Client: The target is a DUF3224 domain-containing protein from Pseudomonadota. Its site mixes greasy side chains with polar groups and exposed strand backbone. How does a binder cover the first without leaving the others short of hydrogen bonds?

The target sequence is: MRPRWLLLTPLALIAAAAAPERTPMHHATGTFEVKMTPEAQGDAPADGLPTSRMAIAKTFIGGMTGTATGTMLAAGTPQPGHPAGYVAIDQFSGSVDGKAGSFLLLHRGTIDKAGGAELSVIIAPDSGTGALEGIAGTFEIKIEGGKHEYDLAYTLPAA

The starting 83-residue minibinder is: DDDNTKTLSVLAALKNPDMPSDIIVEQLMAELREKYDDVEYEYKKFQLPIGGNVLSVTVTLPKDAPLTANEVLKKAQKLIDEQ

Here is the predicted structure of the unmutated complex.
Amino acid sequence: MRPRWLLLTPLALIAAAAAPERTPMHHATGTFEVKMTPEAQGDAPADGLPTSRMAIAKTFIGGMTGTATGTMLAAGTPQPGHPAGYVAIDQFSGSVDGKAGSFLLLHRGTIDKAGGAELSVIIAPDSGTGALEGIAGTFEIKIEGGKHEYDLAYTLPAA
Amino acid sequence: DDDNTKTLSVLAALKNPDMPSDIIVEQLMAELREKYDDVEYEYKKFQLPIGGNVLSVTVTLPKDAPLTANEVLKKAQKLIDEQ
């Protein structure tokens, strides 16, 4: 009987790299004023929806202080029984909780035939500058009595 | 389904939610009806989830009228700015 060689392969332990540390979630809240300026209006194609392009200018008071400028592209009309969809990019410049910098906000919205509306707004990854470098989060809008209230829920890289 | 009409749809920007959209649209229709026959319309104010208030105006008139959506928008926005 010939002896068999047992080849033992060493088990390599791969240590998972720890995720970079981030602050807890912060909330910057306040109000903004908004000016919309129509730039273009497209006719509907024969079996499609009308389109529009609007400039957006916002001025922020509260936890966010500064301005945002950008553009909305929309299709459809926000009327009962008529769906609509829209996207926007605006760039905030100013301060968040006393930290100076800028970042992009990306908006995606829908309005269904029943009038149900959904809006998603995120901070574009890696768009933060200055003291806001590495900022990540979401932006919520609540409108009561014509006032535009906001809540920026964000994190930063830990110091 | 109307073979001899066209529809023009525009979104105009309101200064605030309390603007008198009925008066603005009546003035718009009066201006359009000076030049065009058989003008029908509907309108609605909306508060956009992204922020701001818009006046949605839909105009229906004969297909051969040379009116464009951008001309309707320009007239509507001028009337809004004058309020």

Consultant: Every structure and outcome here is computed, not measured. At the start, the binder's first strand hydrogen-bonds to target Q41 through the backbone of S9 and L11. Binder I50, in a loop, rests against target M72, Y86 and H107, while a binder helix lies along target P38 and Q41. Each candidate is compared with the reference, the best design so far.

Client: Is the variant with F46Y, A69S and L73F predicted to be the better binder?

Consultant: No, predicted far worse. In the reference, binder F46, A69 and L73 lie against target P78, Q41 and P38, respectively. The swaps add hydroxyls and a bulky ring, but no reliable complex emerges to show which is responsible.

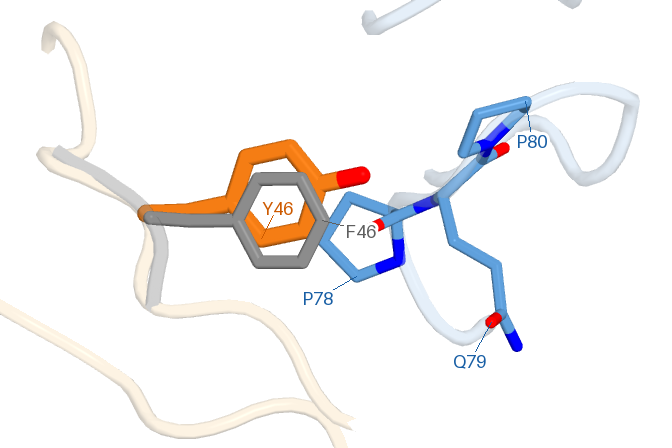
Binder swap F46Y beside target P78, Q79 and P80, with the old side chain gray, the new one orange and target residues blue. These views use one predicted model apiece and draw its polar contacts as dashes; some don't hold up in repeat predictions, and the text doesn't count them.

Client: Say we engineer in L11H, F46Y, Q47E and Q77E. Gain, loss or no real change?

Consultant: A large predicted loss, with no trustworthy placement of the binder. Its L11 normally covers target M54, where histidine may be too polar. Contacts with target P78, I143 and P38 also involve the swapped residues, so the blame cannot be assigned.

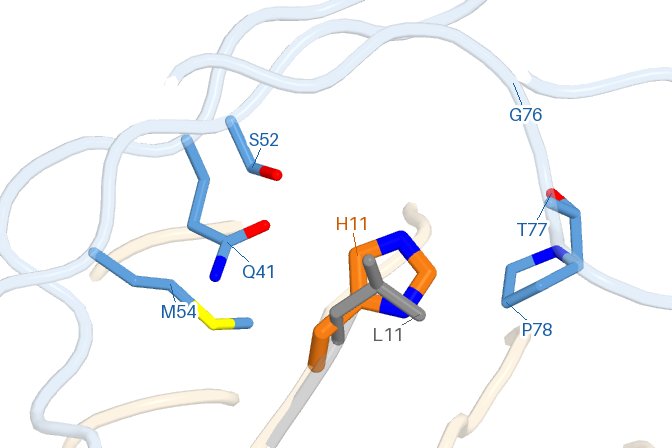
Binder swap L11H near target Q41, M54 and P78.

Client: Is the interaction likely to be reinforced by V10A?

Consultant: Yes, likely reinforced, and this becomes the reference. Valine and alanine at this first-strand position both touch target Q41, so the contacts don't explain the gain. Perhaps a smaller side chain lets the strand settle more comfortably.

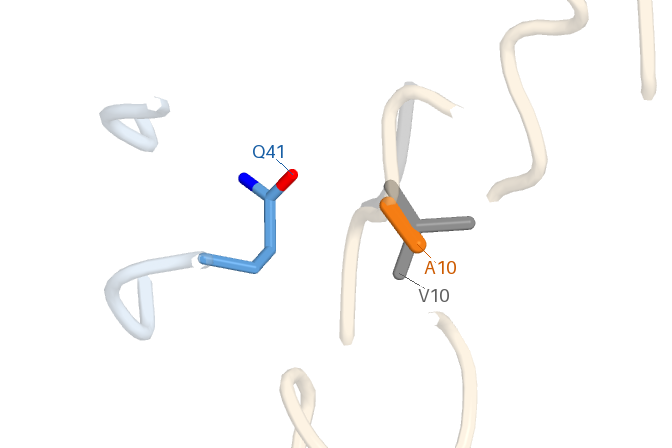
Binder swap V10A beside target Q41.

Client: Is A10R predicted to bind better?

Consultant: No, predicted far worse. Where alanine sits against target Q41, arginine only grazes Q41 and T51. Binder S9 and L11 lose their backbone hydrogen bonds to Q41, and binder A69 loses touch with it. The long, charged side chain seems to disrupt the strand pairing.

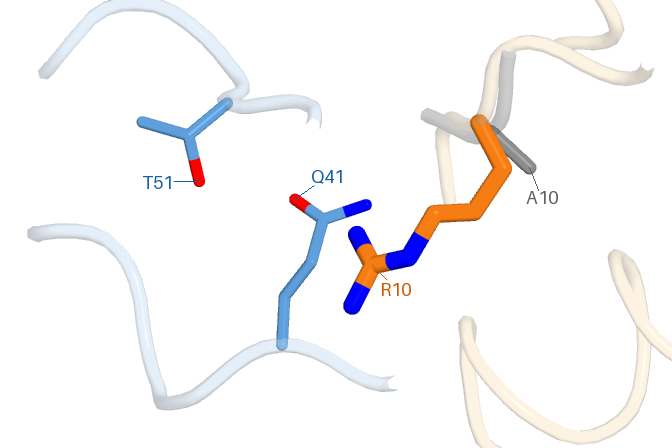
Binder swap A10R near target Q41 and T51.

Client: What about A12P, P49E, G51D and L73K: gain, loss or neither?

Consultant: A heavy predicted loss, and the binding geometry becomes uncertain. Proline removes a backbone hydrogen-bond donor from the binder's first strand. Charges replace binder P49, which lies on target Y86 and L119, G51 near target I143, and L73 on target P38 and Q41. Any of these could hurt.

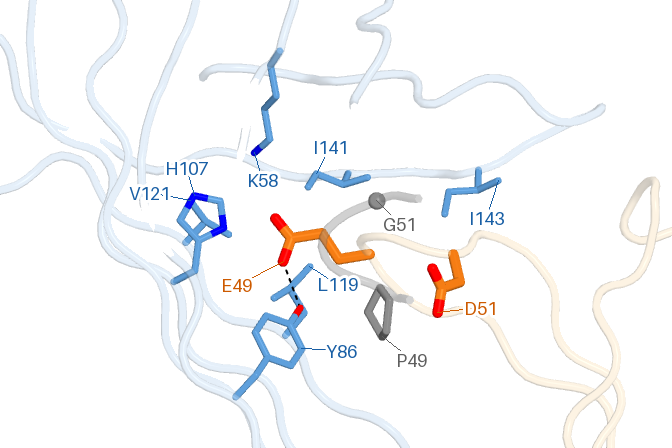
Binder swaps P49E and G51D near target K58, Y86, L119 and I143.

Client: Would I50D be likely to strengthen the interaction?

Consultant: No, likely weaken it. Isoleucine packs against target Y86 and H107. Aspartate keeps those contacts, hydrogen-bonds to both, touches target L119 and makes a backbone hydrogen bond with target K58. The backbone bond to target H148 shifts from binder G52 to G51. In this setting, the new bonds may not repay the cost of taking a charge out of water.

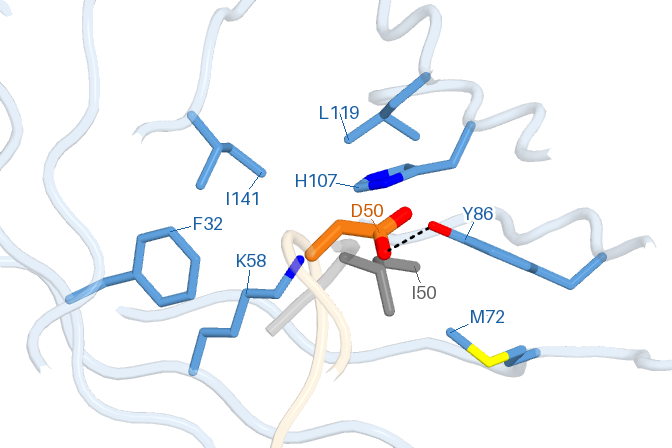
Binder swap I50D among target K58, Y86, H107 and L119.

Client: Is the candidate with L11I, T58D and A69S predicted to be better?

Consultant: No, predicted comparable, so the reference stays. Binder I11 keeps the backbone bond to target Q41 and the contact with target M54, but loses target P78. Binder S69 adds a hydrogen bond to target D43, while binder position 58 remains at the fringe of target Q79. Small gains and losses may cancel.

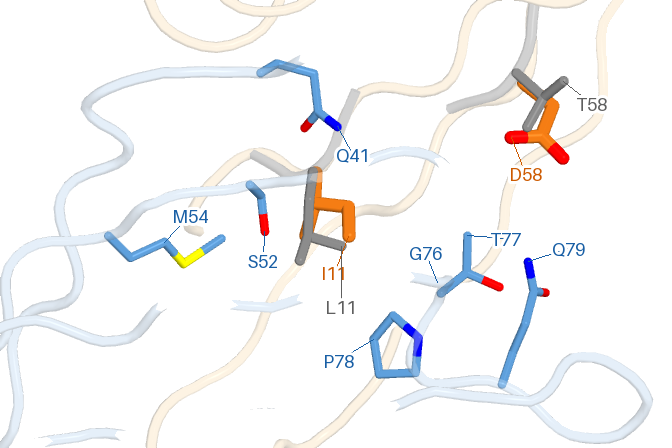
Binder swaps L11I and T58D near target Q41, M54, P78 and Q79.

Client: Suppose we introduce F46Y, Q47L, P49K and L73I. Which way does binding go?

Consultant: Sharply down, by prediction, with no dependable complex. Lysine puts a charge where binder P49 meets target Y86 and L119, and the other swaps alter contacts with target P78, I143 and P38. F46Y keeps appearing in poor candidates, but never alone.

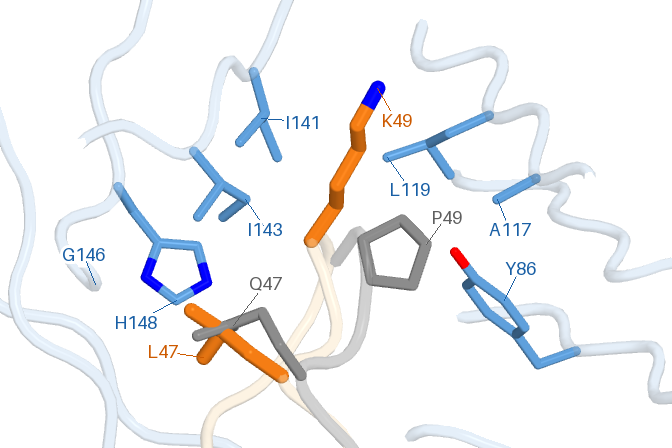
Binder swaps P49K and Q47L near target Y86, L119 and I143.

Client: Are K44E, G52N and S56Y likely to reinforce the interaction?

Consultant: No, likely undermine it badly, and the pose is unresolved. Binder K44 touches target Q79, S56 hydrogen-bonds to it, and G52 makes a backbone bond with target H148. Reversing a charge, giving up glycine's flexibility or crowding Q79 with a ring could each be costly.

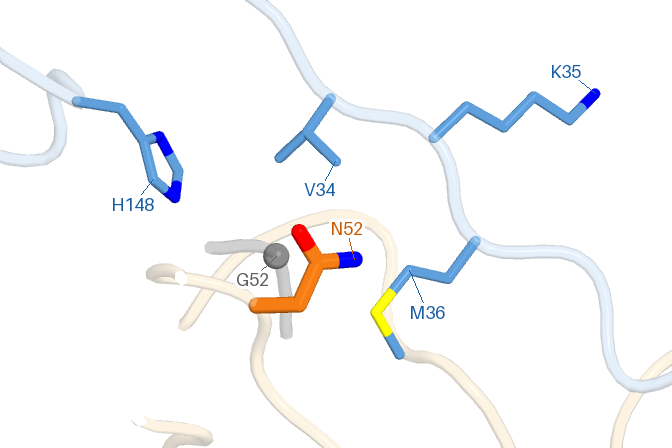
Binder swap G52N near target V34, M36 and H148.

Client: Do A10L, L11F and G52D make a better predicted binder?

Consultant: No, a far worse one, without a credible docked arrangement. Binder positions 10 and 11 both grow where the strand meets target Q41 and M54, and the glycine bonded to target H148 is replaced. Crowding would fit the A10R result, though it isn't isolated here.

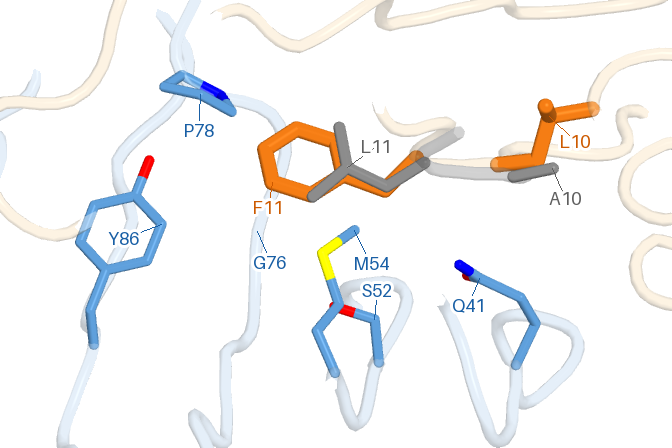
Binder swaps L11F and A10L near target Q41, M54 and P78.

Client: Say we put in S9Y, I50W, G51M and L73M. Gain, loss or no real change?

Consultant: No real change is predicted, and none is kept. Binder Y9 additionally reaches target T77, W50 trades target H107 for I111 and L119, M51 covers target M36 and M72, and M73 adds target A40. However, binder P49 leaves target L119 and binder V54 leaves target M54. The extra bulk seems to redistribute the packing without improving it.

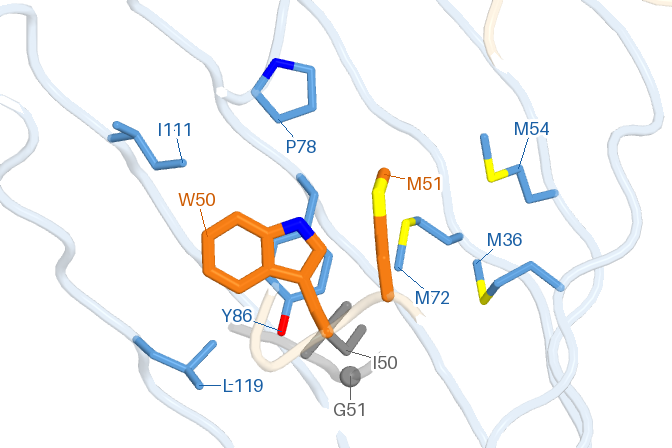
Binder swaps I50W and G51M among target M36, M72, Y86, I111 and L119.

Client: Is the interaction likely to be reinforced by Q47E, I50D and N70Q?

Consultant: Yes, likely reinforced, and all are carried forward. Binder E47 stays on target I143 and gains a hydrogen bond to H148. Binder D50 again hydrogen-bonds to target Y86 and H107, and now forms a salt bridge with K58. Binder Q70 keeps asparagine's bond to the target's Q41 backbone. Since I50D alone fares worse, its companions matter, perhaps by helping the aspartate reach a countercharge, but their roles can't be separated.

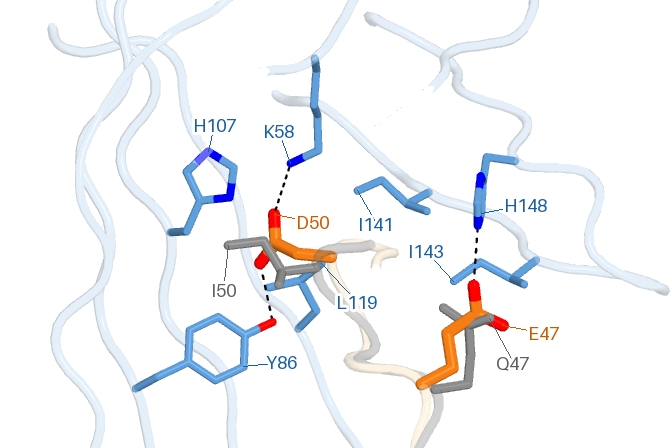
Binder swaps I50D and Q47E near target K58, Y86, H107, I143 and H148.

Client: Is A69S by itself predicted to be better?

Consultant: No, predicted comparable, so it isn't adopted. This binder helix position already touches target D43 and bonds to it through the backbone. Serine adds another hydrogen bond, while binder A10 slips off target Q41. The new bond may be worth little more than the water it replaces.

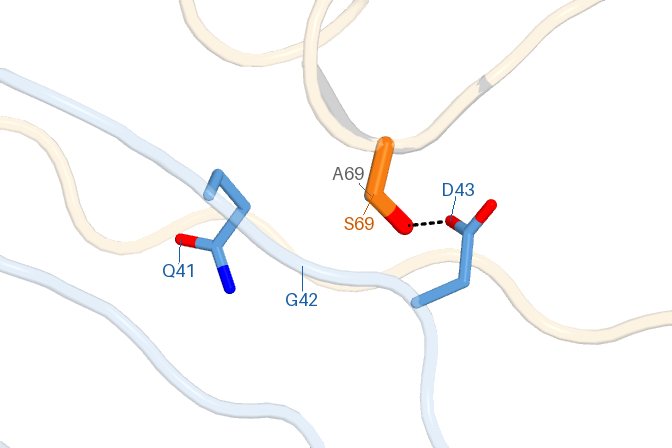
Binder swap A69S beside target Q41, G42 and D43.

Client: With F46L, E47R, L48I and D50L, do we gain or lose?

Consultant: The prediction is a large loss. Binder L50 finds greasy contacts with target I56 and M72, but forfeits the salt bridge to K58 and the hydrogen bond to H107. Binder I48 exchanges target M36 and M72 for Y86, L46 loses target I111, and R47 still bonds to target H148. Both the lost polar network and the shifted packing could contribute.

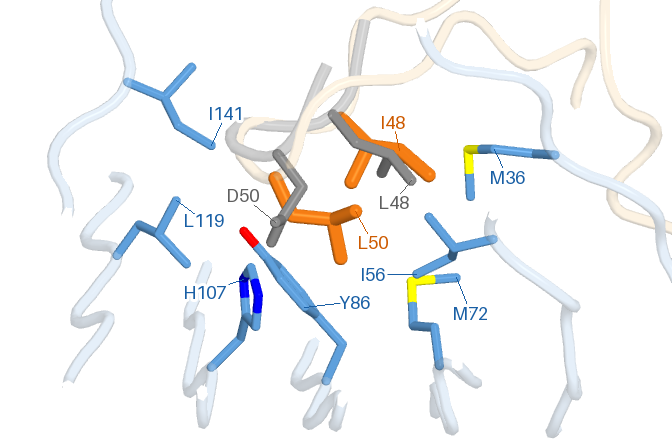
Binder swaps D50L and L48I among target M36, I56, M72, Y86 and H107.

Client: Are E47Q, Q70N and L73F likely to strengthen the interaction?

Consultant: No, likely weaken it greatly, leaving no convincing complex. The reversions remove the glutamate bonded to target H148 and shorten the side chain at the target's Q41 backbone. That recreates the lone I50D candidate, which does dock, plus L73F. I therefore suspect phenylalanine fits poorly against target P38 and Q41.

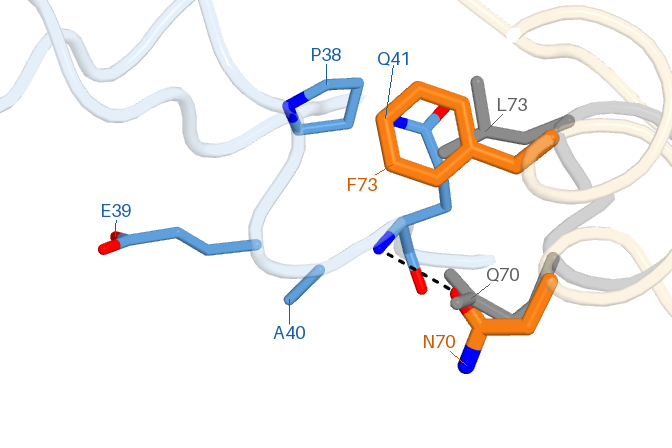
Binder swaps L73F and Q70N along target P38, A40 and Q41.

Client: Is the variant with A10I, L11K, L48A and T68G predicted to bind better?

Consultant: No, predicted far worse, and its placement is unreliable. The swaps add bulk beside target Q41, bring a charge to target M54, shrink the leucine covering target M36 and M72, and loosen a binder loop near target D43. No single cause stands out.

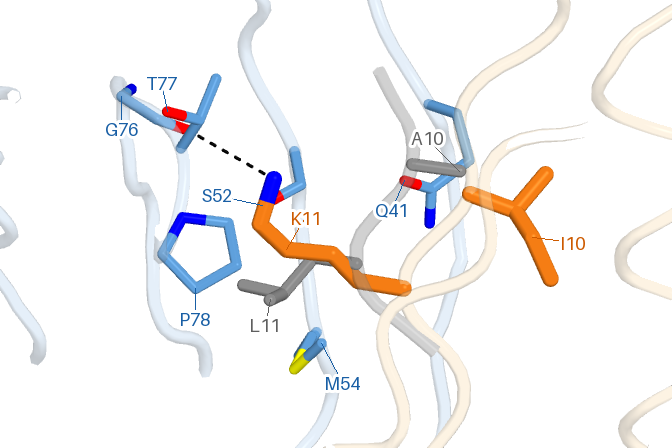
Binder swaps L11K and A10I near target Q41, M54 and P78.

Client: Say we combine K44A, V54M, T58D and A69S. Gain, loss or no real change?

Consultant: A predicted gain, making this the reference. The binder's new M54 keeps valine's contact with target M36 and also reaches the target's own M54, while binder L48 picks up target Y86. Binder A44 keeps target Q79 but loses P80, D58 stays peripheral, and S69 adds its bond to target D43. Flexible methionine filling a greasy gap is plausible, especially as A69S alone is neutral, but V54M is never tried separately.

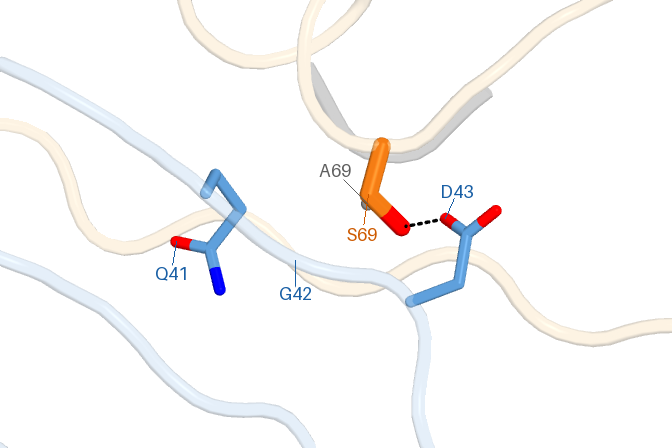
Binder swap A69S beside target Q41, G42 and D43.

Client: Is L73E likely to reinforce the interaction?

Consultant: No, likely undermine it severely. Glutamate hydrogen-bonds to target Q41 but gives up leucine's contact with P38. Binder L11 loses its backbone bond to Q41, and binder S69 its bonds to target D43. Nonpolar cover over the proline apparently helps hold this whole edge in place.

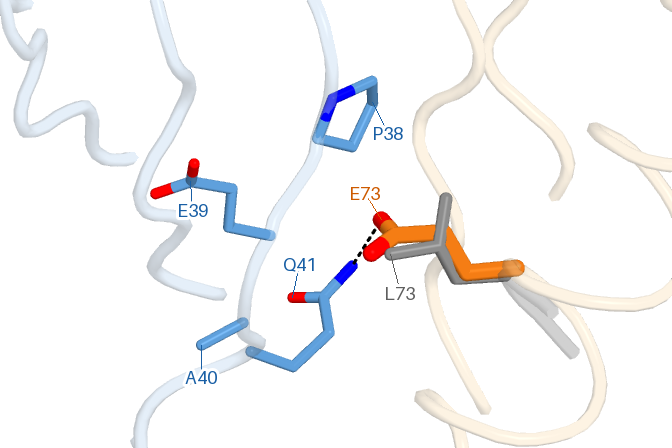
Binder swap L73E beside target P38, A40 and Q41.

Client: Which design comes out best overall?

Consultant: The one carrying V10A, K44A, Q47E, I50D, V54M, T58D, A69S and N70Q. It is predicted to bind far better than the start, with a confidently modelled interface.

Its sequence is: DDDNTKTLSALAALKNPDMPSDIIVEQLMAELREKYDDVEYEYAKFELPDGGNMLSVDVTLPKDAPLTSQEVLKKAQKLIDEQ

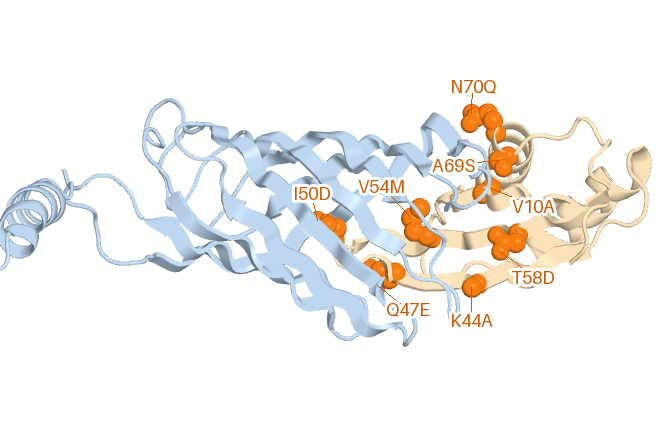
The whole final complex, with the target pale blue, the binder pale orange and side chains that differ from the start as orange spheres.

Client: So what does this target want from a binder?

Consultant: The predictions favor backbone pairing from binder positions 9 and 11 to target Q41, with a small alanine between them. They favor nonpolar side chains on the greasy patches: binder L11 and M54 on target M54, F46 on target P78, L48 on target M36 and M72, P49 on target Y86 and L119, and L73 on target P38. Several of those preferences rest only on grouped swaps.

Binder D50 is favored amid target K58, Y86 and H107 when accompanied by E47, at target H148, and Q70, at the target's Q41 backbone. The predictions argue against arginine at binder position 10, glutamate or probably phenylalanine at 73, and any added hydrogen bond that costs the pairing or packing around it.